User: The target is an acetyltransferase (GNAT) domain-containing protein from Chryseobacterium.

Target sequence: MTFDFQPHLFSDQIILKPLLPDHREELFQQAANPQVWELHPNKDRHERSSFDHFFDQALSSNAALVIIDASSGKVIGTTRFYDYNSIENHVAIGYTFLGKDYWGNGYNKAVKSLMFDYAFTNVDHVVLHIGQSNIRSYRAAEKLGARRVGEDTRSFNGEPPVTNLVYQINKAEWQASGDANSNQ

Starting minibinder: DRERRARFIGEALFEMFLRKYGDKDLEKQEEFFEEIYEEFKRGGLGKLYKPAKEYFREFLKAYLRRRK

Predicted structure:
Amino acid sequence: MTFDFQPHLFSDQIILKPLLPDHREELFQQAANPQVWELHPNKDRHERSSFDHFFDQALSSNAALVIIDASSGKVIGTTRFYDYNSIENHVAIGYTFLGKDYWGNGYNKAVKSLMFDYAFTNVDHVVLHIGQSNIRSYRAAEKLGARRVGEDTRSFNGEPPVTNLVYQINKAEWQASGDANSNQ
Amino acid sequence: DRERRARFIGEALFEMFLRKYGDKDLEKQEEFFEEIYEEFKRGGLGKLYKPAKEYFREFLKAYLRRRK
Repeated sequence: MTFDFQPHLFSDQIILKPLLPDHREELFQQAANPQVWELHPNKDRHERSSFDHFFDQALSSNAALVIIDASSGKVIGTTRFYDYNSIENHVAIGYTFLGKDYWGNGYNKAVKSLMFDYAFTNVDHVVLHIGQSNIRSYRAAEKLGARRVGEDTRSFNGEPPVTNLVYQINKAEWQASGDANSNQ
Repeated sequence: DRERRARFIGEALFEMFLRKYGDKDLEKQEEFFEEIYEEFKRGGLGKLYKPAKEYFREFLKAYLRRRK
């Protein structure tokens, strides 16, 4: 396999590294706030059983990363690569959340920037699936330069079907955006 | 604050090193950090390189002490 789904990635603000079983309780502390999930299709993910199911699936994927705040060392969220296709040269990024205290202040951009930079060493474009009611998330994706290309309706683990907006950003679009942001 | 960032990054680098080389190729440290230097420079982390490397060495020393 030429694409490592669980790299160690670093910026001044955050560290991304493989999600491990020992991260469960610290991650739950961030997930337990129902405000984190208000715009999310699965609004009950702040509850222990729903969170544990989510966490177990993240572990079994062998593709989930834990998000660490570089200044405090705290576990502040998680993210995941999925739907990798080496023939069509794409990968999806999602299953992302940050604890409420880490909304804003550049944390989401830092996470996505690290993951895009890494992904584009191996693929030509990245796909994001964002809940149609999650205006915060899809506006953030648009600010990163991603374009809406369609919708995708799926059910997962017996849950009711959820319609996601499908966003895409290619390598050239990201490099143009990254150059503008790198002038600081 | 920079010191704390360097410590957490140094720990993550140590974990990355063990994942890549295990504890049988400890002499690969210099090669590992030559590769890492370019990533740190590209990411704007140049000022954290030296202190993170120092913390990496502290984590390695503690690891070896536990192995006896």

All structures and binding effects discussed here are computed predictions rather than measurements.

In the binder's first helix, F8 lies against the target's S71, S72 and G73. Does F8Y confer improved recognition of the target?

Reply: No, predicted recognition is about the same, so the starting sequence remains the working design. Tyrosine covers the same loop and adds a hydrogen bond to the S72 backbone. That bond may only repay the cost of taking the hydroxyl out of water.

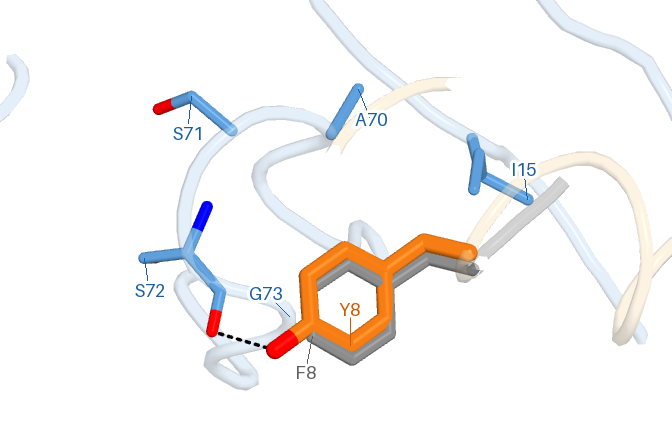
F8Y near target I15 and A70 to G73, with the old side chain gray, the new one orange and target residues blue. In every panel, a dashed line is a polar contact in that particular model; only those that persist from model to model count as bonds in the text.

User: On the same helix, E15 forms a salt bridge with the target's K17. What is the net effect of E15N on binding?

Reply: A large predicted loss, with no reliable placement of the binder. Asparagine is shorter and uncharged, so it probably cannot replace glutamate as a partner for the lysine.

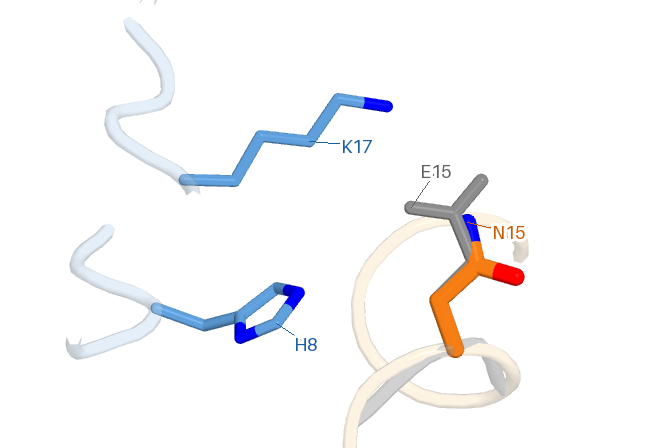
E15N laid onto the earlier design's pose, with target H8 and K17.

User: L13, also in helix 1, touches the target's F10. Does L13Q make the binder less effective?

Reply: Yes, far less effective in the prediction, which yields no dependable binding arrangement. A polar amide is likely a poor substitute for leucine beside an aromatic ring, and it may also disturb the binder's own packing.

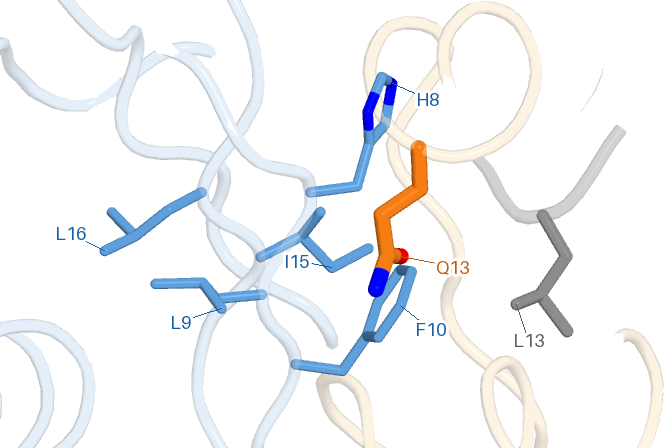
L13Q laid onto the earlier design's pose, with target H8, L9, F10, I15 and L16.

User: R5, early in helix 1, hydrogen-bonds to the backbone of target D12 and rests against A70 and S71. Can the R5Y variant out-bind the working design?

Reply: No, it is predicted to fall far short, and its position on the target becomes uncertain. Tyrosine replaces a flexible, positive side chain with a rigid, neutral ring, which plausibly fits poorly beside the acidic D12.

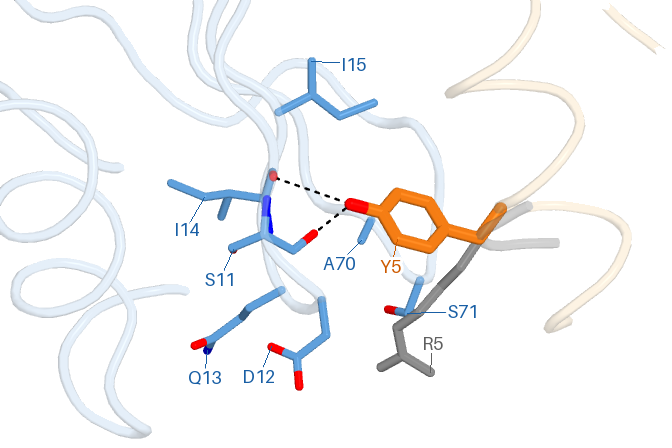
R5Y with target S11 to I15, A70 and S71.

User: Does R5K, replacing that same arginine by D12, A70 and S71, improve recognition?

Reply: Yes, predicted recognition improves greatly, and this becomes the working design. Lysine keeps the backbone hydrogen bond and the contacts with A70 and S71, while adding a salt bridge to D12. Elsewhere, binder F40 now meets target F10. Arginine is positive too, so the advantage probably lies in how lysine's smaller tip positions the charge.

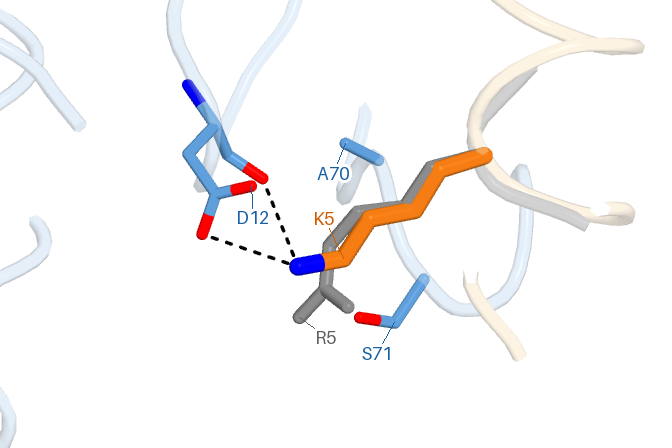
R5K with target D12, A70 and S71.

User: In helix 3, L45 sits against the target's F10, S11 and D12. What is the net effect of L45K?

Reply: A large loss in predicted binding, with no trustworthy pose. Although D12 is nearby, a charged amine probably cannot make up for losing leucine's nonpolar surface against F10.

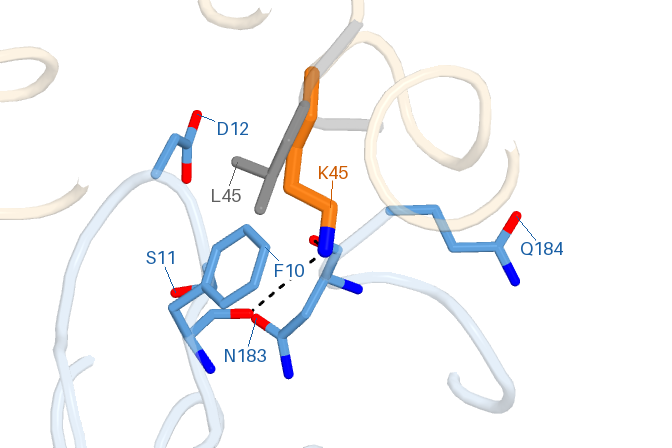
L45K with target F10, S11, D12, N183 and Q184.

User: Back at the leucine in helix 1 that touches target F10, does L13F make the binder less effective?

Reply: Yes, it is predicted to be much less effective. Phenylalanine still touches F10, so the contacts do not explain the drop. Taken with L13Q, it suggests that this position needs leucine's size and shape as well as its nonpolar character.

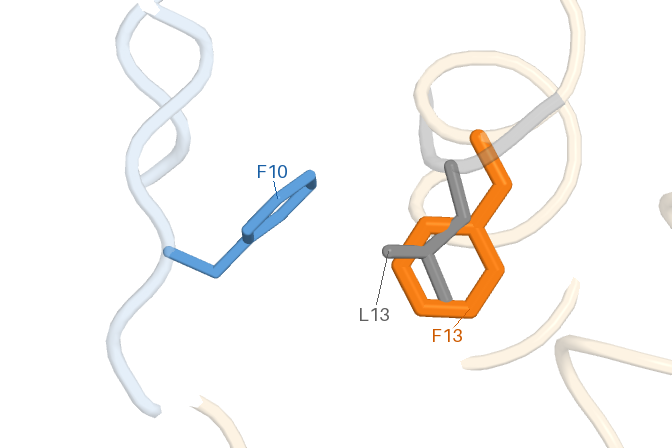
L13F with target F10.

User: E15Y puts an aromatic ring in place of the glutamate paired with target K17. Can this variant out-bind the working design?

Reply: No, it falls well short in the prediction and has no settled binding position. Both asparagine and tyrosine remove the negative charge, which suggests that the salt bridge matters and that neutral hydrogen-bonding groups cannot stand in for it.

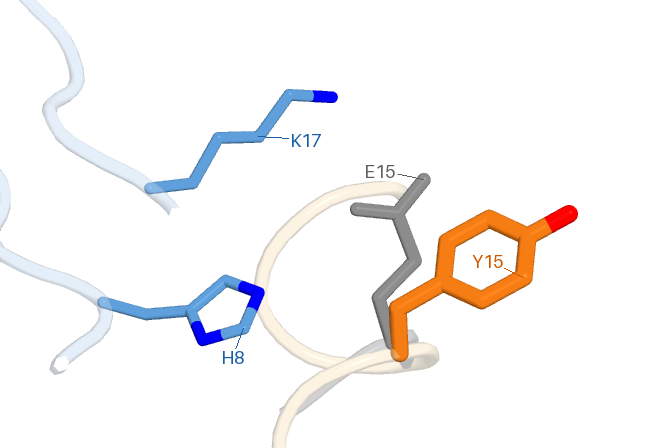
E15Y laid onto the earlier design's pose, with target H8 and K17.

User: M16, in helix 1, lies against the target's H8 and F10. Does M16V improve recognition?

Reply: No, predicted recognition worsens sharply, leaving no credible pose. Valine probably lacks the reach to follow methionine along those rings, and branching close to the backbone makes it less comfortable in a helix.

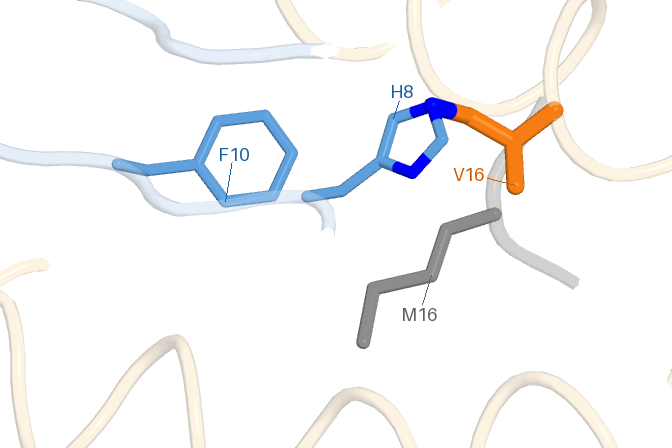
M16V with target H8 and F10.

User: G44, in the loop between helices 2 and 3, only grazes the target's N183. What is the net effect of G44M?

Reply: Essentially none is predicted, so glycine stays. M44 forms a backbone-to-backbone hydrogen bond with target Q184, while binder R4 loses its hydrogen bond to the S71 backbone and K5 loses its salt bridge to D12. These changes may offset each other, and a bond to the target's very last residue may be worth little.

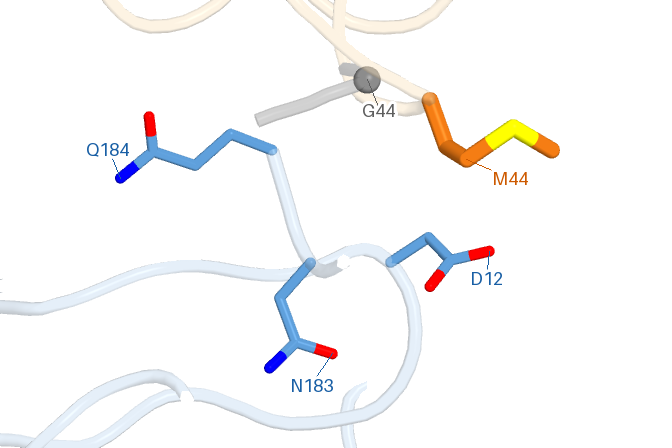
G44M with target D12, N183 and Q184.

User: Does L45T, replacing the leucine against target F10, S11 and D12, make the binder less effective?

Reply: Yes, much less effective, according to the prediction. Threonine keeps only the contact with S11. Binder E39 and R42 reach target F10 and D117 respectively, but A12 and M16 lose touch with F10, and R19 loses its salt bridge to target D4. A small, polar residue seems unable to support the original packing around F10.

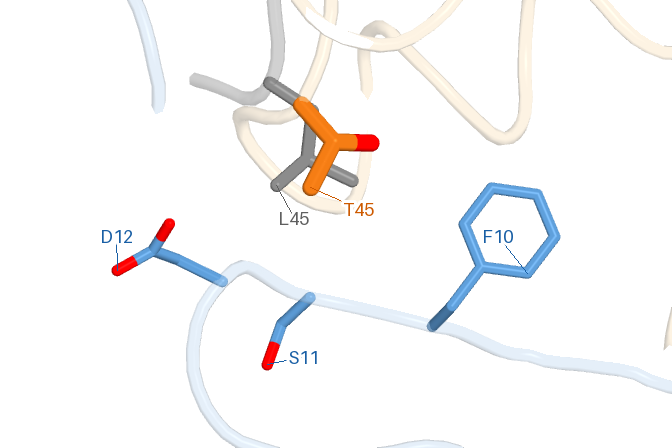
L45T with target F10, S11 and D12.

User: G43, at the end of helix 2, just brushes target N183. Can the G43Q variant out-bind the working design?

Reply: Yes, it is predicted to, and G43Q joins R5K in the working design. Glutamine rests against target S11. Binder E15 gains contact with H8, E39 meets F10, and R42 forms a salt bridge with D117. Meanwhile, R4 loses its hydrogen bond to S71, K5 comes away from S71, and A12 leaves F10. Glutamine may help by filling empty space and steadying the helix, though so many shifts leave the cause uncertain.

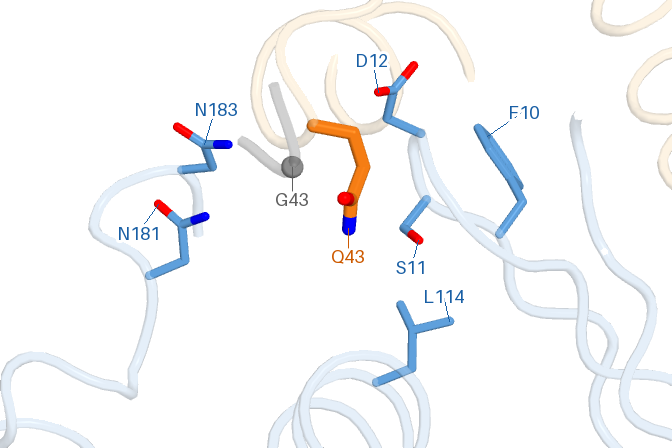
G43Q with target F10, S11, D12, L114, N181 and N183.

User: In this working design, M16 lies against target H8. Does M16V improve recognition in this setting?

Reply: No, predicted recognition is again far worse, with no reliable placement. The same result in both backgrounds supports the idea that this position needs a long side chain that suits a helix.

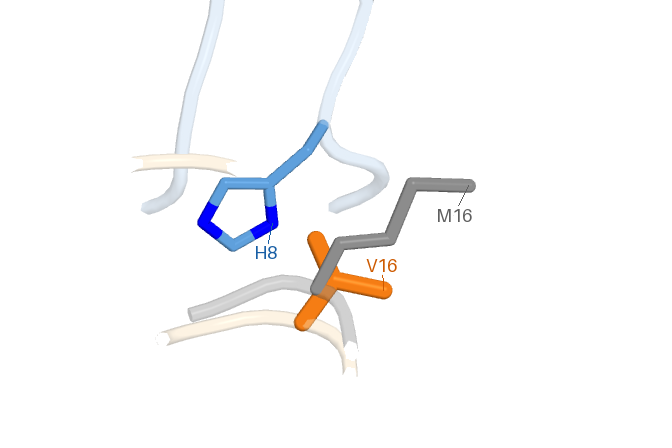
M16V with target H8.

User: R4, near the start of helix 1, now makes only slight contact with target S71. What is the net effect of R4M?

Reply: No appreciable effect is predicted, and arginine stays. Methionine merely skims A70 and S71. Neither side chain engages the target much in this setting, which likely explains why the charge is dispensable.

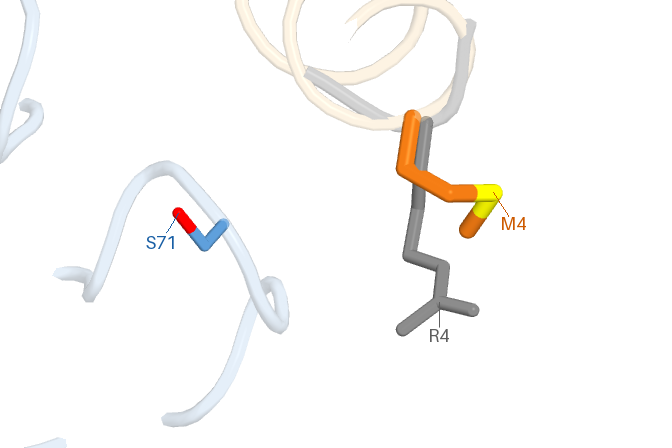
R4M with target S71.

User: R42, in helix 2, leans against target D117 and forms a salt bridge with it. Does R42K make the binder less effective?

Reply: No, it is predicted to be about equally effective, so R42 is retained. Lysine makes only glancing contact with D117, while binder Q43 gains contact with F10. Either the salt bridge contributes little or the new contact compensates.

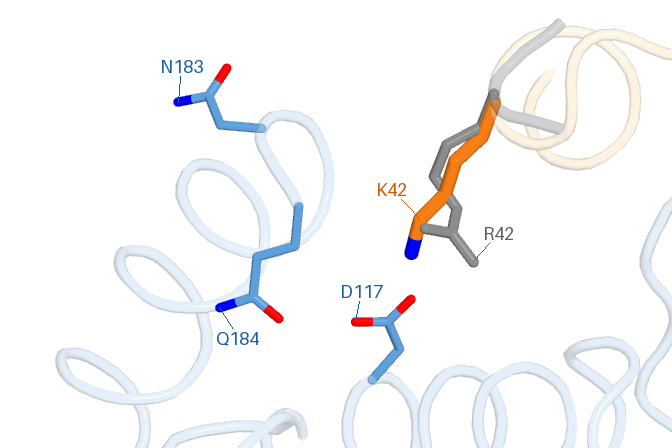
R42K with target D117, N183 and Q184.

User: L45 still sits against target F10, S11 and D12. Can the L45Q variant out-bind the working design?

Reply: No, its predicted binding falls far short. Glutamine touches only D12, and binder K5 loses its salt bridge to that residue. New contacts from K5 to S71, L13 to F10 and L48 to D12 do not rescue it. As with lysine and threonine, a polar group seems a poor match for this spot beside F10.

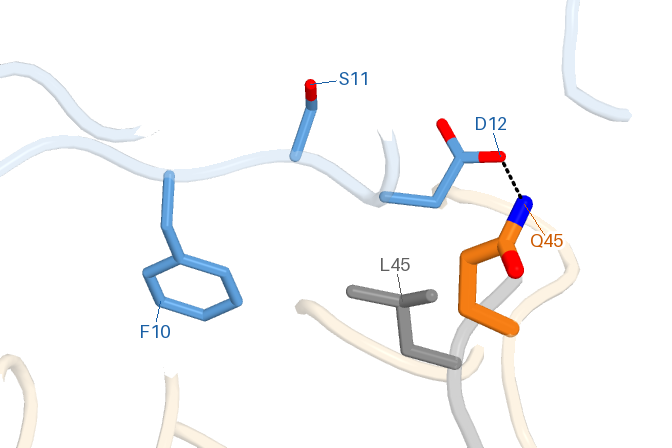
L45Q with target F10, S11 and D12.

User: Does L45I, swapping that leucine for its isomer, improve recognition?

Reply: Yes, predicted recognition improves, and L45I is carried into the working design. Isoleucine keeps the contacts with F10, S11 and D12. Binder A12 and L13 regain F10 and K5 regains S71, while E15 leaves H8, E39 leaves F10, and the salt bridge from R42 to D117 disappears. Isoleucine's shape may seat helix 1 better around F10. Threonine branches at the same carbon, so branching is apparently not enough without nonpolar bulk.

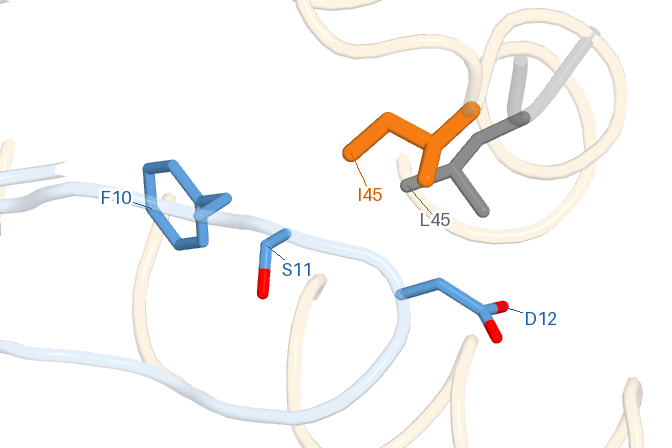
L45I with target F10, S11 and D12.

User: With I45 now against target F10, S11 and D12, what is the net effect of I45R?

Reply: A large predicted loss, and no convincing pose. Arginine echoes lysine here: any attraction to D12 seems outweighed by placing a long, charged side chain where a compact, nonpolar one fits.

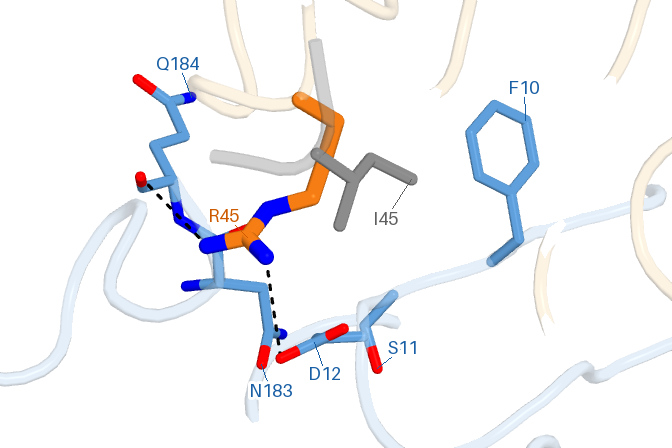
I45R with target F10, S11, D12, N183 and Q184.

User: Which design is best overall?

Reply: The one carrying R5K, G43Q and L45I. It is predicted to bind far better than the starting design, and its interface is modelled with confidence.

Final sequence: DRERKARFIGEALFEMFLRKYGDKDLEKQEEFFEEIYEEFKRQGIGKLYKPAKEYFREFLKAYLRRRK

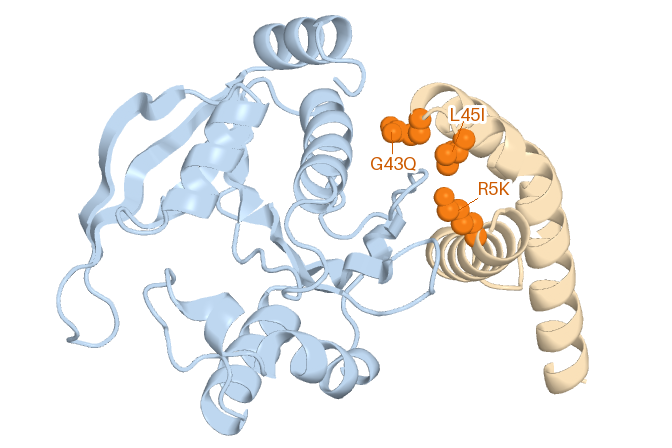
The final complex, with the target pale blue, the binder pale orange and side chains that differ from the start as orange spheres.

User: What does this target want from a binder?

Reply: The predictions favor a nonpolar cluster around the target's F10, made by binder I9, A12, L13, M16, F40 and I45. Among the residues tried, position 13 prefers leucine, position 16 prefers methionine, which also reaches target H8, and position 45 prefers isoleucine, followed by leucine.

Around that cluster, they favor complementary charges: lysine at 5 for target D12 and glutamate at 15 for target K17. Binder R19 also pairs with target D4, though it is untested by mutation. Position 8 accepts either phenylalanine or tyrosine against the target's S71 to G73 loop. Glutamine is preferred to glycine at 43, where in the final model it touches target L114 and hydrogen-bonds to D117. Positions 4, 42 and 44 tolerate the substitutions tried, with no gain.

The predictions argue against polar or charged residues at 45, glutamine or phenylalanine at 13, valine at 16, tyrosine at 5, and removing the negative charge at 15.